The target, a DUF2487 family protein from Shimazuella, had the sequence: MRLLEKKETNWSTIAPYLDTLLLPVYHYQMVQKELYLEEASLIEYITEELEKRLIGRMLLLPAYSMIGNDYKLLQCMVDNAKKELVHSGFHYTFLVILEGNWEENSLNTPFHLLTVKKEAEKEMELERLYEEVLQIWQSA

The starting binder, a nanobody (VHH), had the sequence: EVQLVESGGGQVETGGSLRLSCQASGSLSELYNMAWFRQRPGKEREFVATIFIKIDITTYGSSVKGRFTISRDNAKSTVYLQMNSLKPEDTAVYYCYAYRSGNESWGQGTQVTVSS

Here is the predicted structure of the unmutated complex.
Amino acid sequence: MRLLEKKETNWSTIAPYLDTLLLPVYHYQMVQKELYLEEASLIEYITEELEKRLIGRMLLLPAYSMIGNDYKLLQCMVDNAKKELVHSGFHYTFLVILEGNWEENSLNTPFHLLTVKKEAEKEMELERLYEEVLQIWQSA
Amino acid sequence: EVQLVESGGGQVETGGSLRLSCQASGSLSELYNMAWFRQRPGKEREFVATIFIKIDITTYGSSVKGRFTISRDNAKSTVYLQMNSLKPEDTAVYYCYAYRSGNESWGQGTQVTVSS
């Protein structure tokens, strides 16, 4: 399910069976009115595909989309999300980020990181990430 | 493109049961999931049940949990929705859904009507 695509969804009916948040994270650039959207397009594609492959338990959130890629801002946004989500009733939160762009090894978070490898074939990455989510769901 | 054909819809009294079937063209093993959605009168299409083909896990919408069961028969390339303890609120068009890499498929829908 995608959060902002349907405003008249009967939320009370479906909410008890959604236990997982999928949160895309990316930045984008504008230089002389040219748009540089490669990271954003890749992360959006991956997260839309994952939601479809994993339909039923997952709520796809609007991305943490940034102008600029300062990881300190990401850390702050994640800290704020943690404070809010502790009361949300969702059991799993996956951040979907591009590997190497966000100093993710330094990110202090209770959320699961799904790191997308830019150099890998998109379909192979989707298969790997799909299986990673399924393994996490099984191990809990 | 996966073709989906639903069957088993009809009219039933409150408390009754129906079993919906969805036959897929080709093997279920090519799919990531098969699911049932429904559209109640005047409402958006809503999630009913999913089976994740790879690990045989099922998930249900809150209004149907405990009353509906999704299952599959790989030999017939078919997914079922067993609907028990039906209520007037379950009246809807029920749609079969399947997902294969890059391709969503929807059935044409089957009407379920639950009379009070």

The site on the target comprised Ser12, Thr13, Tyr17, Glu49, Lys52, Arg53, Leu54, Glu127, Tyr130, Glu131, Leu134, Trp137 and Gln138 in helices, and Lys6, Asp19, Ile55, Gly56 and Arg57 in loops. Residues were numbered sequentially along each chain, not by an antibody scheme. All structures and binding outcomes described here were computed, and none was measured. Each step applied mutations to the current lead, the best design up to that point. Initially this was the starting nanobody, which could not be placed on the target with confidence.

Step 1 combined Leu31→Phe and Met34→Val in CDR1 with Phe52→Leu in CDR2, and predicted binding was about the same. These exchanges among hydrophobic side chains left the nanobody without a reliable pose, so there were no contacts to compare. They were not kept.

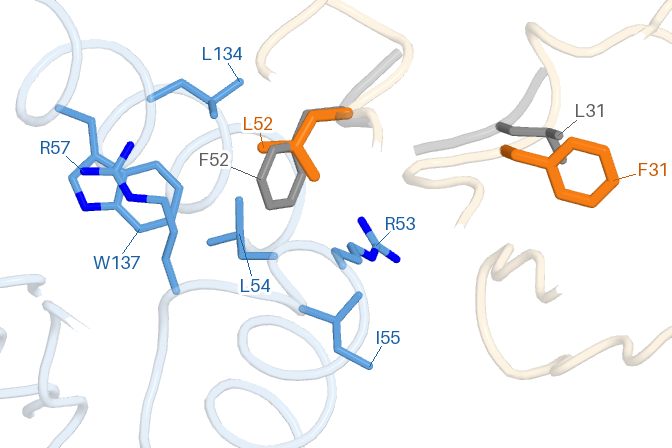
Binder Phe52→Leu and Leu31→Phe, with old side chains in gray, new ones in orange, and target residues including Leu54, Arg57 and Trp137 in blue. Throughout, dashed lines are the polar contacts of just the one model drawn; some don't hold up in repeat predictions, and the text doesn't count them.

Step 2 paired Tyr32→Phe in CDR1 with Thr59→Ser in CDR2 and was predicted to be neutral. Removing a hydroxyl from one loop and a methyl from the other did not settle how the nanobody docked, and the starting design remained the current lead.

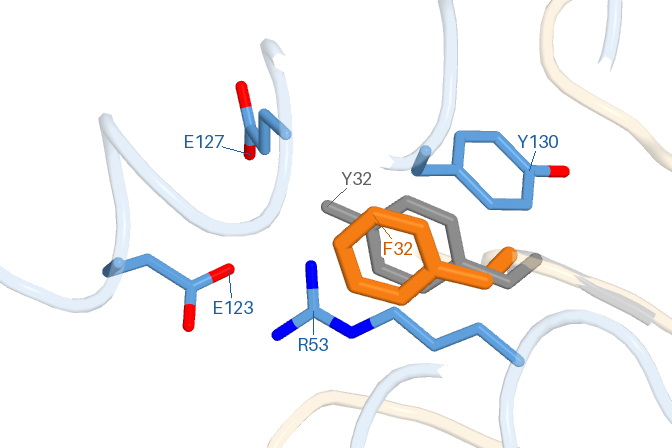
Binder Tyr32→Phe, with target Arg53, Glu123, Glu127 and Tyr130.

In step 3, Tyr32→Phe, Phe52→Leu and the CDR2 mutation Ile57→Asp together gave a large predicted gain. A well-defined pose emerged, with binder Phe32 against target Arg53 and Tyr130, binder Leu52 against target Leu54, and binder Asp57 in a salt bridge with target Arg57. The pairings were chemically compatible: a ring beside flat side chains, leucine beside leucine, and an acid opposite a base. The first two mutations had each appeared in a neutral step, so the gain could have come from the aspartate or from the combination. All three were carried forward.

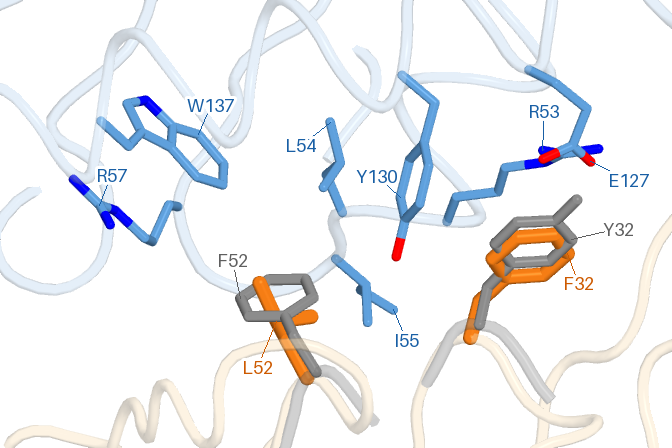
Binder Tyr32→Phe and Phe52→Leu, with target residues including Arg53, Leu54 and Tyr130.

Step 4 introduced Phe32→Asp and Thr59→Ser, and predicted binding was far weaker. In the current lead, binder Phe32 rested on target Arg53 and Tyr130, and binder Thr59 on target Tyr17 and Gly56. The variant had no dependable pose and was discarded. Replacing a ring with a small charged group was a plausible cause, although the two mutations were not separated.

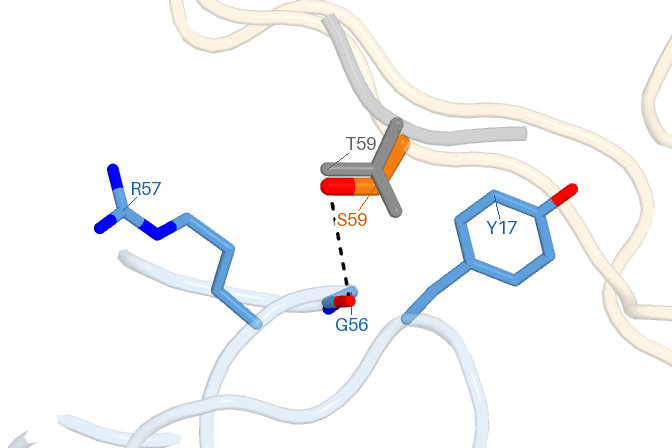
Binder Thr59→Ser, with target Tyr17, Gly56 and Arg57.

Step 5, Asp57→Tyr alone, was predicted to be helpful. The salt bridge to target Arg57 gave way to packing against the same residue, as suits an aromatic ring and a flat guanidinium group. Elsewhere in CDR2, binder Leu52 now reached target Arg57, binder Ile55 met target Trp137, and binder Thr59 hydrogen-bonded to the backbone of target Gly56. The ring therefore appeared to seat the whole loop better. This variant became the current lead.

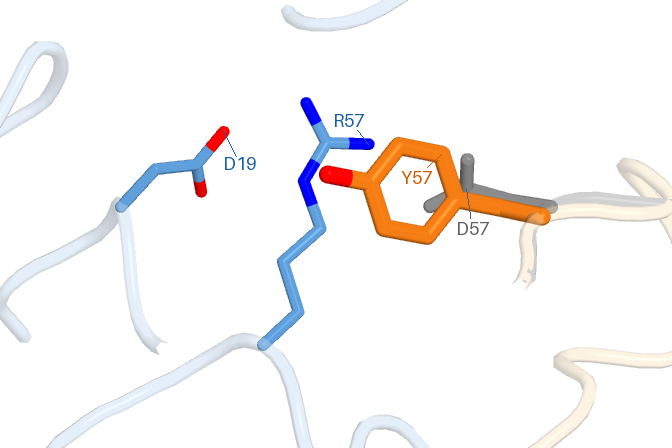
Binder Asp57→Tyr, with target Asp19 and Arg57.

With Asn33→Phe and Leu52→Val, the step 6 variant was predicted to bind far worse. Binder Asn33, in CDR1, had hydrogen-bonded to the backbone of target Lys52 and Arg53 and touched target Ile55, while binder Leu52 had lain against target Leu54, Arg57 and Trp137. A phenylalanine side chain cannot make those hydrogen bonds, and valine has a shorter reach than leucine. Either could explain why the pose became uncertain, and neither was kept.

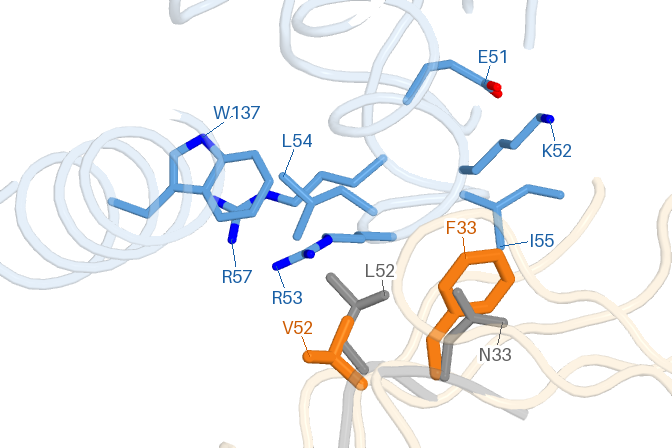
Binder Asn33→Phe and Leu52→Val, overlaid on the earlier design's pose, with target residues including Lys52, Arg53 and Leu54.

Step 7 made the CDR3 mutation Tyr99→Arg and produced a large predicted loss. The tyrosine had hydrogen-bonded to target Glu49 while lying against target Lys52 and Arg53. Arginine retained that packing and formed a salt bridge with Glu49, but it also brought positive charge close to Lys52. Repulsion, perhaps with the loss of the ring, seemed to outweigh the new ion pair. The tyrosine stayed.

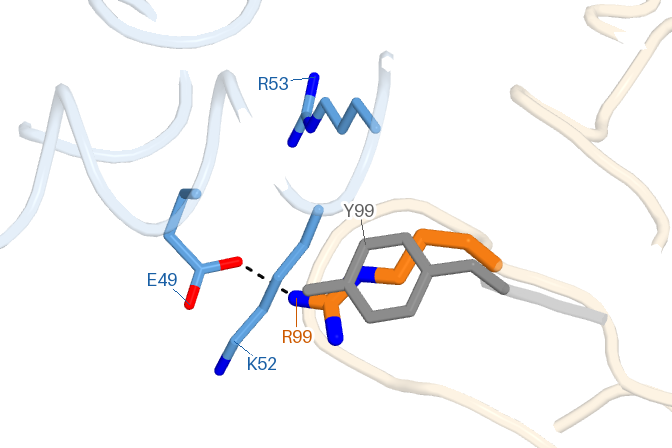
Binder Tyr99→Arg, with target Glu49, Lys52 and Arg53.

Tyr57→Ala, in step 8, was predicted to be very harmful and was rejected. Alanine made no lasting contact with the target, and the three neighboring CDR2 contacts acquired in step 5 disappeared. A new salt bridge from binder Lys54 to target Glu127 and a hydrogen bond from binder Ser101 to target Arg53 did not compensate, consistent with the tyrosine supporting the surrounding loop.

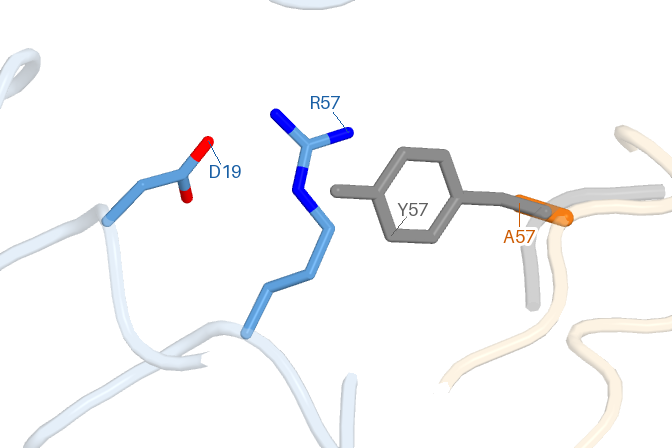
Binder Tyr57→Ala, with target Asp19 and Arg57.

Step 9 combined Phe32→Gly, Leu52→Met and Thr59→Ala, and predicted binding was much weaker. These mutations removed the ring beside target Arg53 and Tyr130, put a more flexible chain in place of the leucine on target Leu54, and deleted the hydroxyl near target Gly56. The variant could not be docked reliably and was dropped, with no single mutation identifiable as the cause.

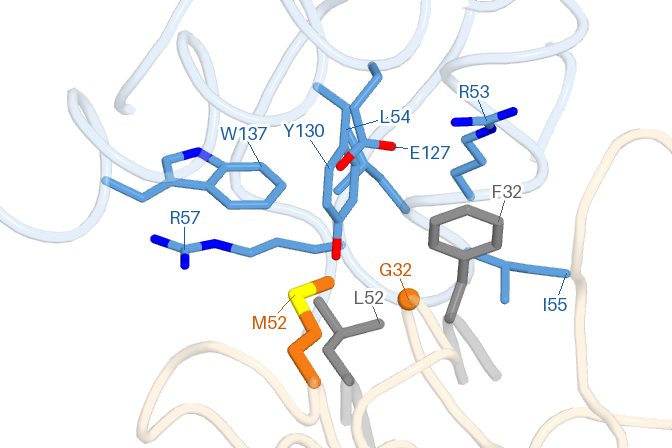
Binder Leu52→Met and Phe32→Gly, with target residues including Arg53, Leu54 and Tyr130.

In step 10, Tyr57→Glu led to a large predicted loss. Glutamate both packed against target Arg57 and formed a salt bridge with it, and binder Lys54 gained contact with target Tyr130. However, the contacts that binder Leu52, Ile55 and Thr59 had acquired in step 5 were again lost. Complementary charge apparently could not replace the ring's support of the loop, and the tyrosine was retained.

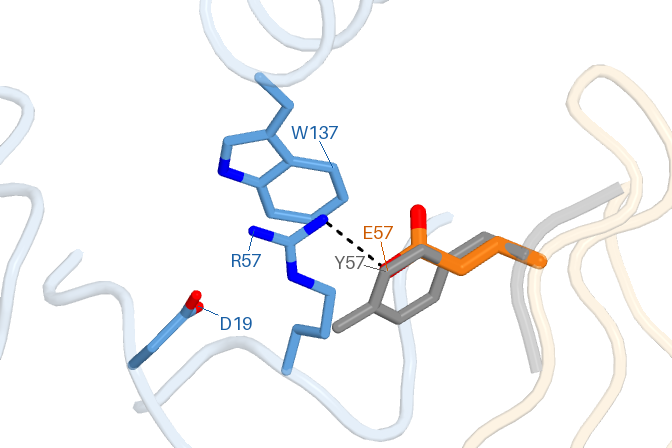
Binder Tyr57→Glu, with target Asp19, Arg57 and Trp137.

The step 11 variant, carrying Phe32→Leu, Asn33→His and Thr59→Val, was predicted to bind much worse. It had no well-defined pose and was set aside. Leucine offered no aromatic face to target Arg53 and Tyr130, histidine was bulkier than the asparagine that had bonded to the target backbone, and valine had no hydroxyl for target Gly56. Any of these could have contributed.

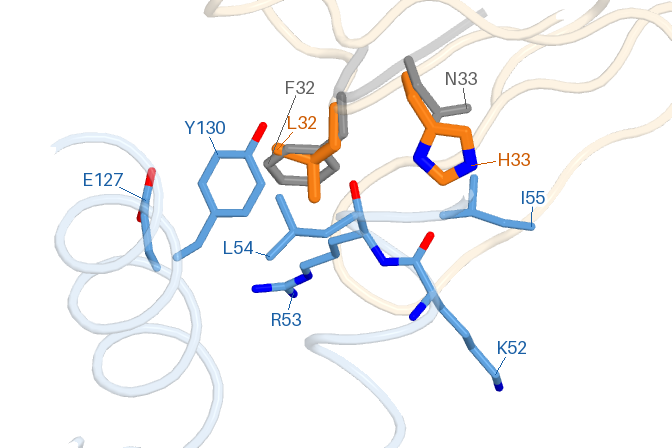
Binder Asn33→His and Phe32→Leu, with target residues including Lys52, Arg53 and Tyr130.

Step 12 paired Tyr57→Asp with Glu104→Ser in CDR3, and predicted binding was weaker. The salt bridge to target Arg57 returned, while the three neighboring CDR2 contacts vanished. Binder residue 104 had no persistent target contact in either form, so the loss probably reflected the reversal of step 5. The contacts did not explain why this variant suffered less than the glutamate one. The current lead was unchanged.

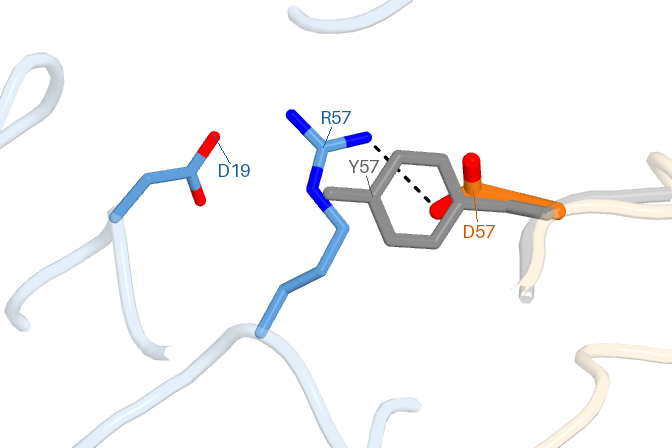
Binder Tyr57→Asp, with target Asp19 and Arg57.

In step 13, Tyr57→His and Tyr99→Gln were together predicted to be very harmful. One tyrosine had rested on target Arg57, and the other had engaged target Glu49, Lys52 and Arg53. With smaller polar side chains at both positions, the pose was no longer reliable, possibly through lost packing at either. Both mutations were discarded.

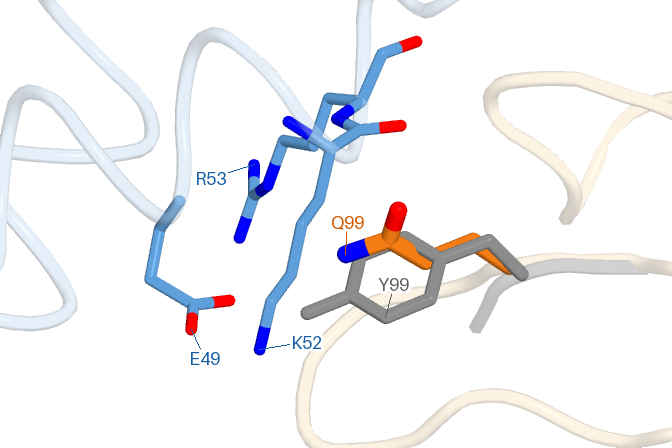
Binder Tyr99→Gln, with target Glu49, Lys52 and Arg53.

Step 14 introduced Lys54→Arg and Thr59→Ser in CDR2, and predicted binding was stronger. Like lysine, binder Arg54 formed a salt bridge with target Glu131 and lay against target Leu134. Binder Ser59 gave up threonine's packing on target Tyr17 and Gly56 but hydrogen-bonded to the backbone of both, rather than Gly56 alone. Binder Thr50 also gained a hydrogen bond to the backbone of target Ile55. The added bonds may explain the gain, but neither mutation was isolated, and serine had brought no improvement in the combinations of steps 2 and 4. Both mutations entered the current lead.

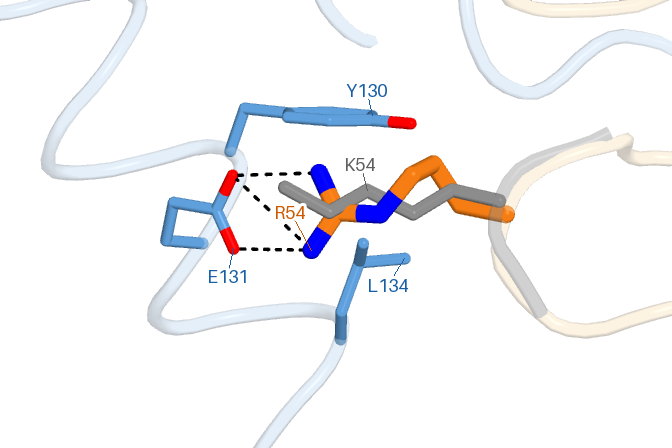
Binder Lys54→Arg, with target Tyr130, Glu131 and Leu134.

Step 15 combined Leu52→Ile, Ile55→Leu and Tyr57→Ala, giving a large predicted loss. Binder Leu52 had contacted target Leu54 and Arg57, binder Ile55 had fitted against target Leu134, Trp137 and Gln138, and binder Tyr57 had rested on target Arg57. The variant lacked a trustworthy pose and was rejected. The alanine alone had been very costly in step 8, so the effect of the two isomer exchanges remained unknown.

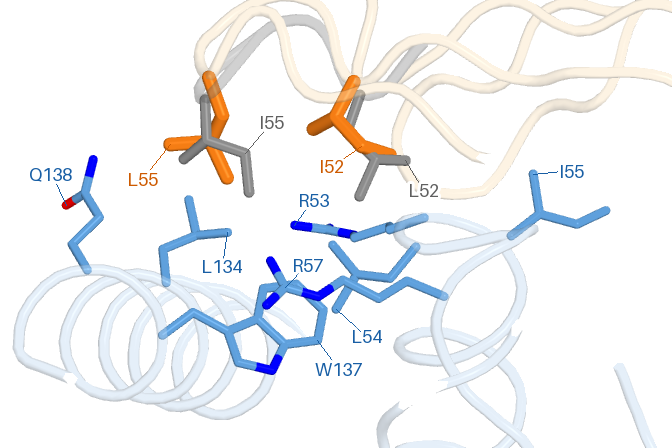
Binder Leu52→Ile and Ile55→Leu, overlaid on the earlier design's pose, with target residues including Leu54, Leu134 and Trp137.

The best design overall came from step 14 and differed from the start by Tyr32→Phe, Phe52→Leu, Lys54→Arg, Ile57→Tyr and Thr59→Ser. It had a confidently modelled interface and was predicted to bind far better than the starting nanobody.

Its sequence was: EVQLVESGGGQVETGGSLRLSCQASGSLSELFNMAWFRQRPGKEREFVATILIRIDYTSYGSSVKGRFTISRDNAKSTVYLQMNSLKPEDTAVYYCYAYRSGNESWGQGTQVTVSS

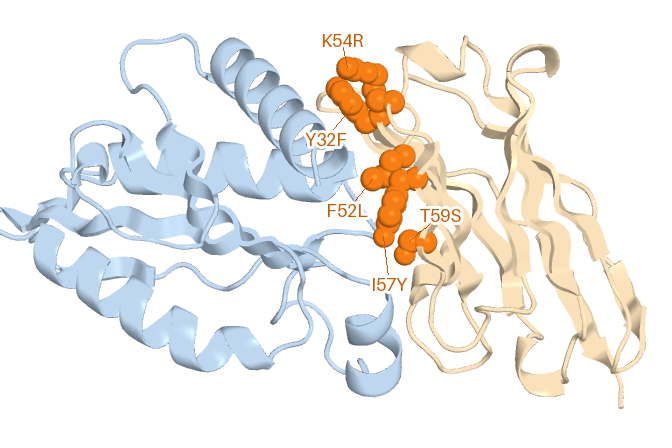
The whole final complex, with the target in pale blue, the binder in pale orange, and side chains that differ from the start as orange spheres.

Overall, the predictions favored a binder that surrounded target residues Lys52 to Arg57 with side-chain packing and hydrogen-bonded to their backbone. They favored aromatic rings against the basic residues there: binder Phe32 on target Arg53 and Tyr130, binder Tyr57 on target Arg57, and binder Tyr99 on target Lys52 and Arg53, with a hydrogen bond to target Glu49. The two tyrosines had the firmest support, because each was also mutated alone. Small polar side chains, binder Asn33, Thr50 and Ser59, supplied the bonds to the target backbone. Aliphatic binder Leu52 and Ile55 covered target Leu54, Leu134 and Trp137, and a basic residue at binder position 54 paired with target Glu131. Binder Phe37, Arg45, Phe47 and Tyr97 also contacted the target but, like Thr50, were never varied.

The predictions disfavored trading either tested tyrosine for a charged residue, even when a salt bridge resulted, and shortening binder residue 57 to alanine. They also disfavored combinations that replaced binder Phe32, Asn33 or Leu52, although the individual costs were not resolved. At this site, well-packed rings and hydrogen bonds to the backbone were better guides to predicted binding than charge matching alone.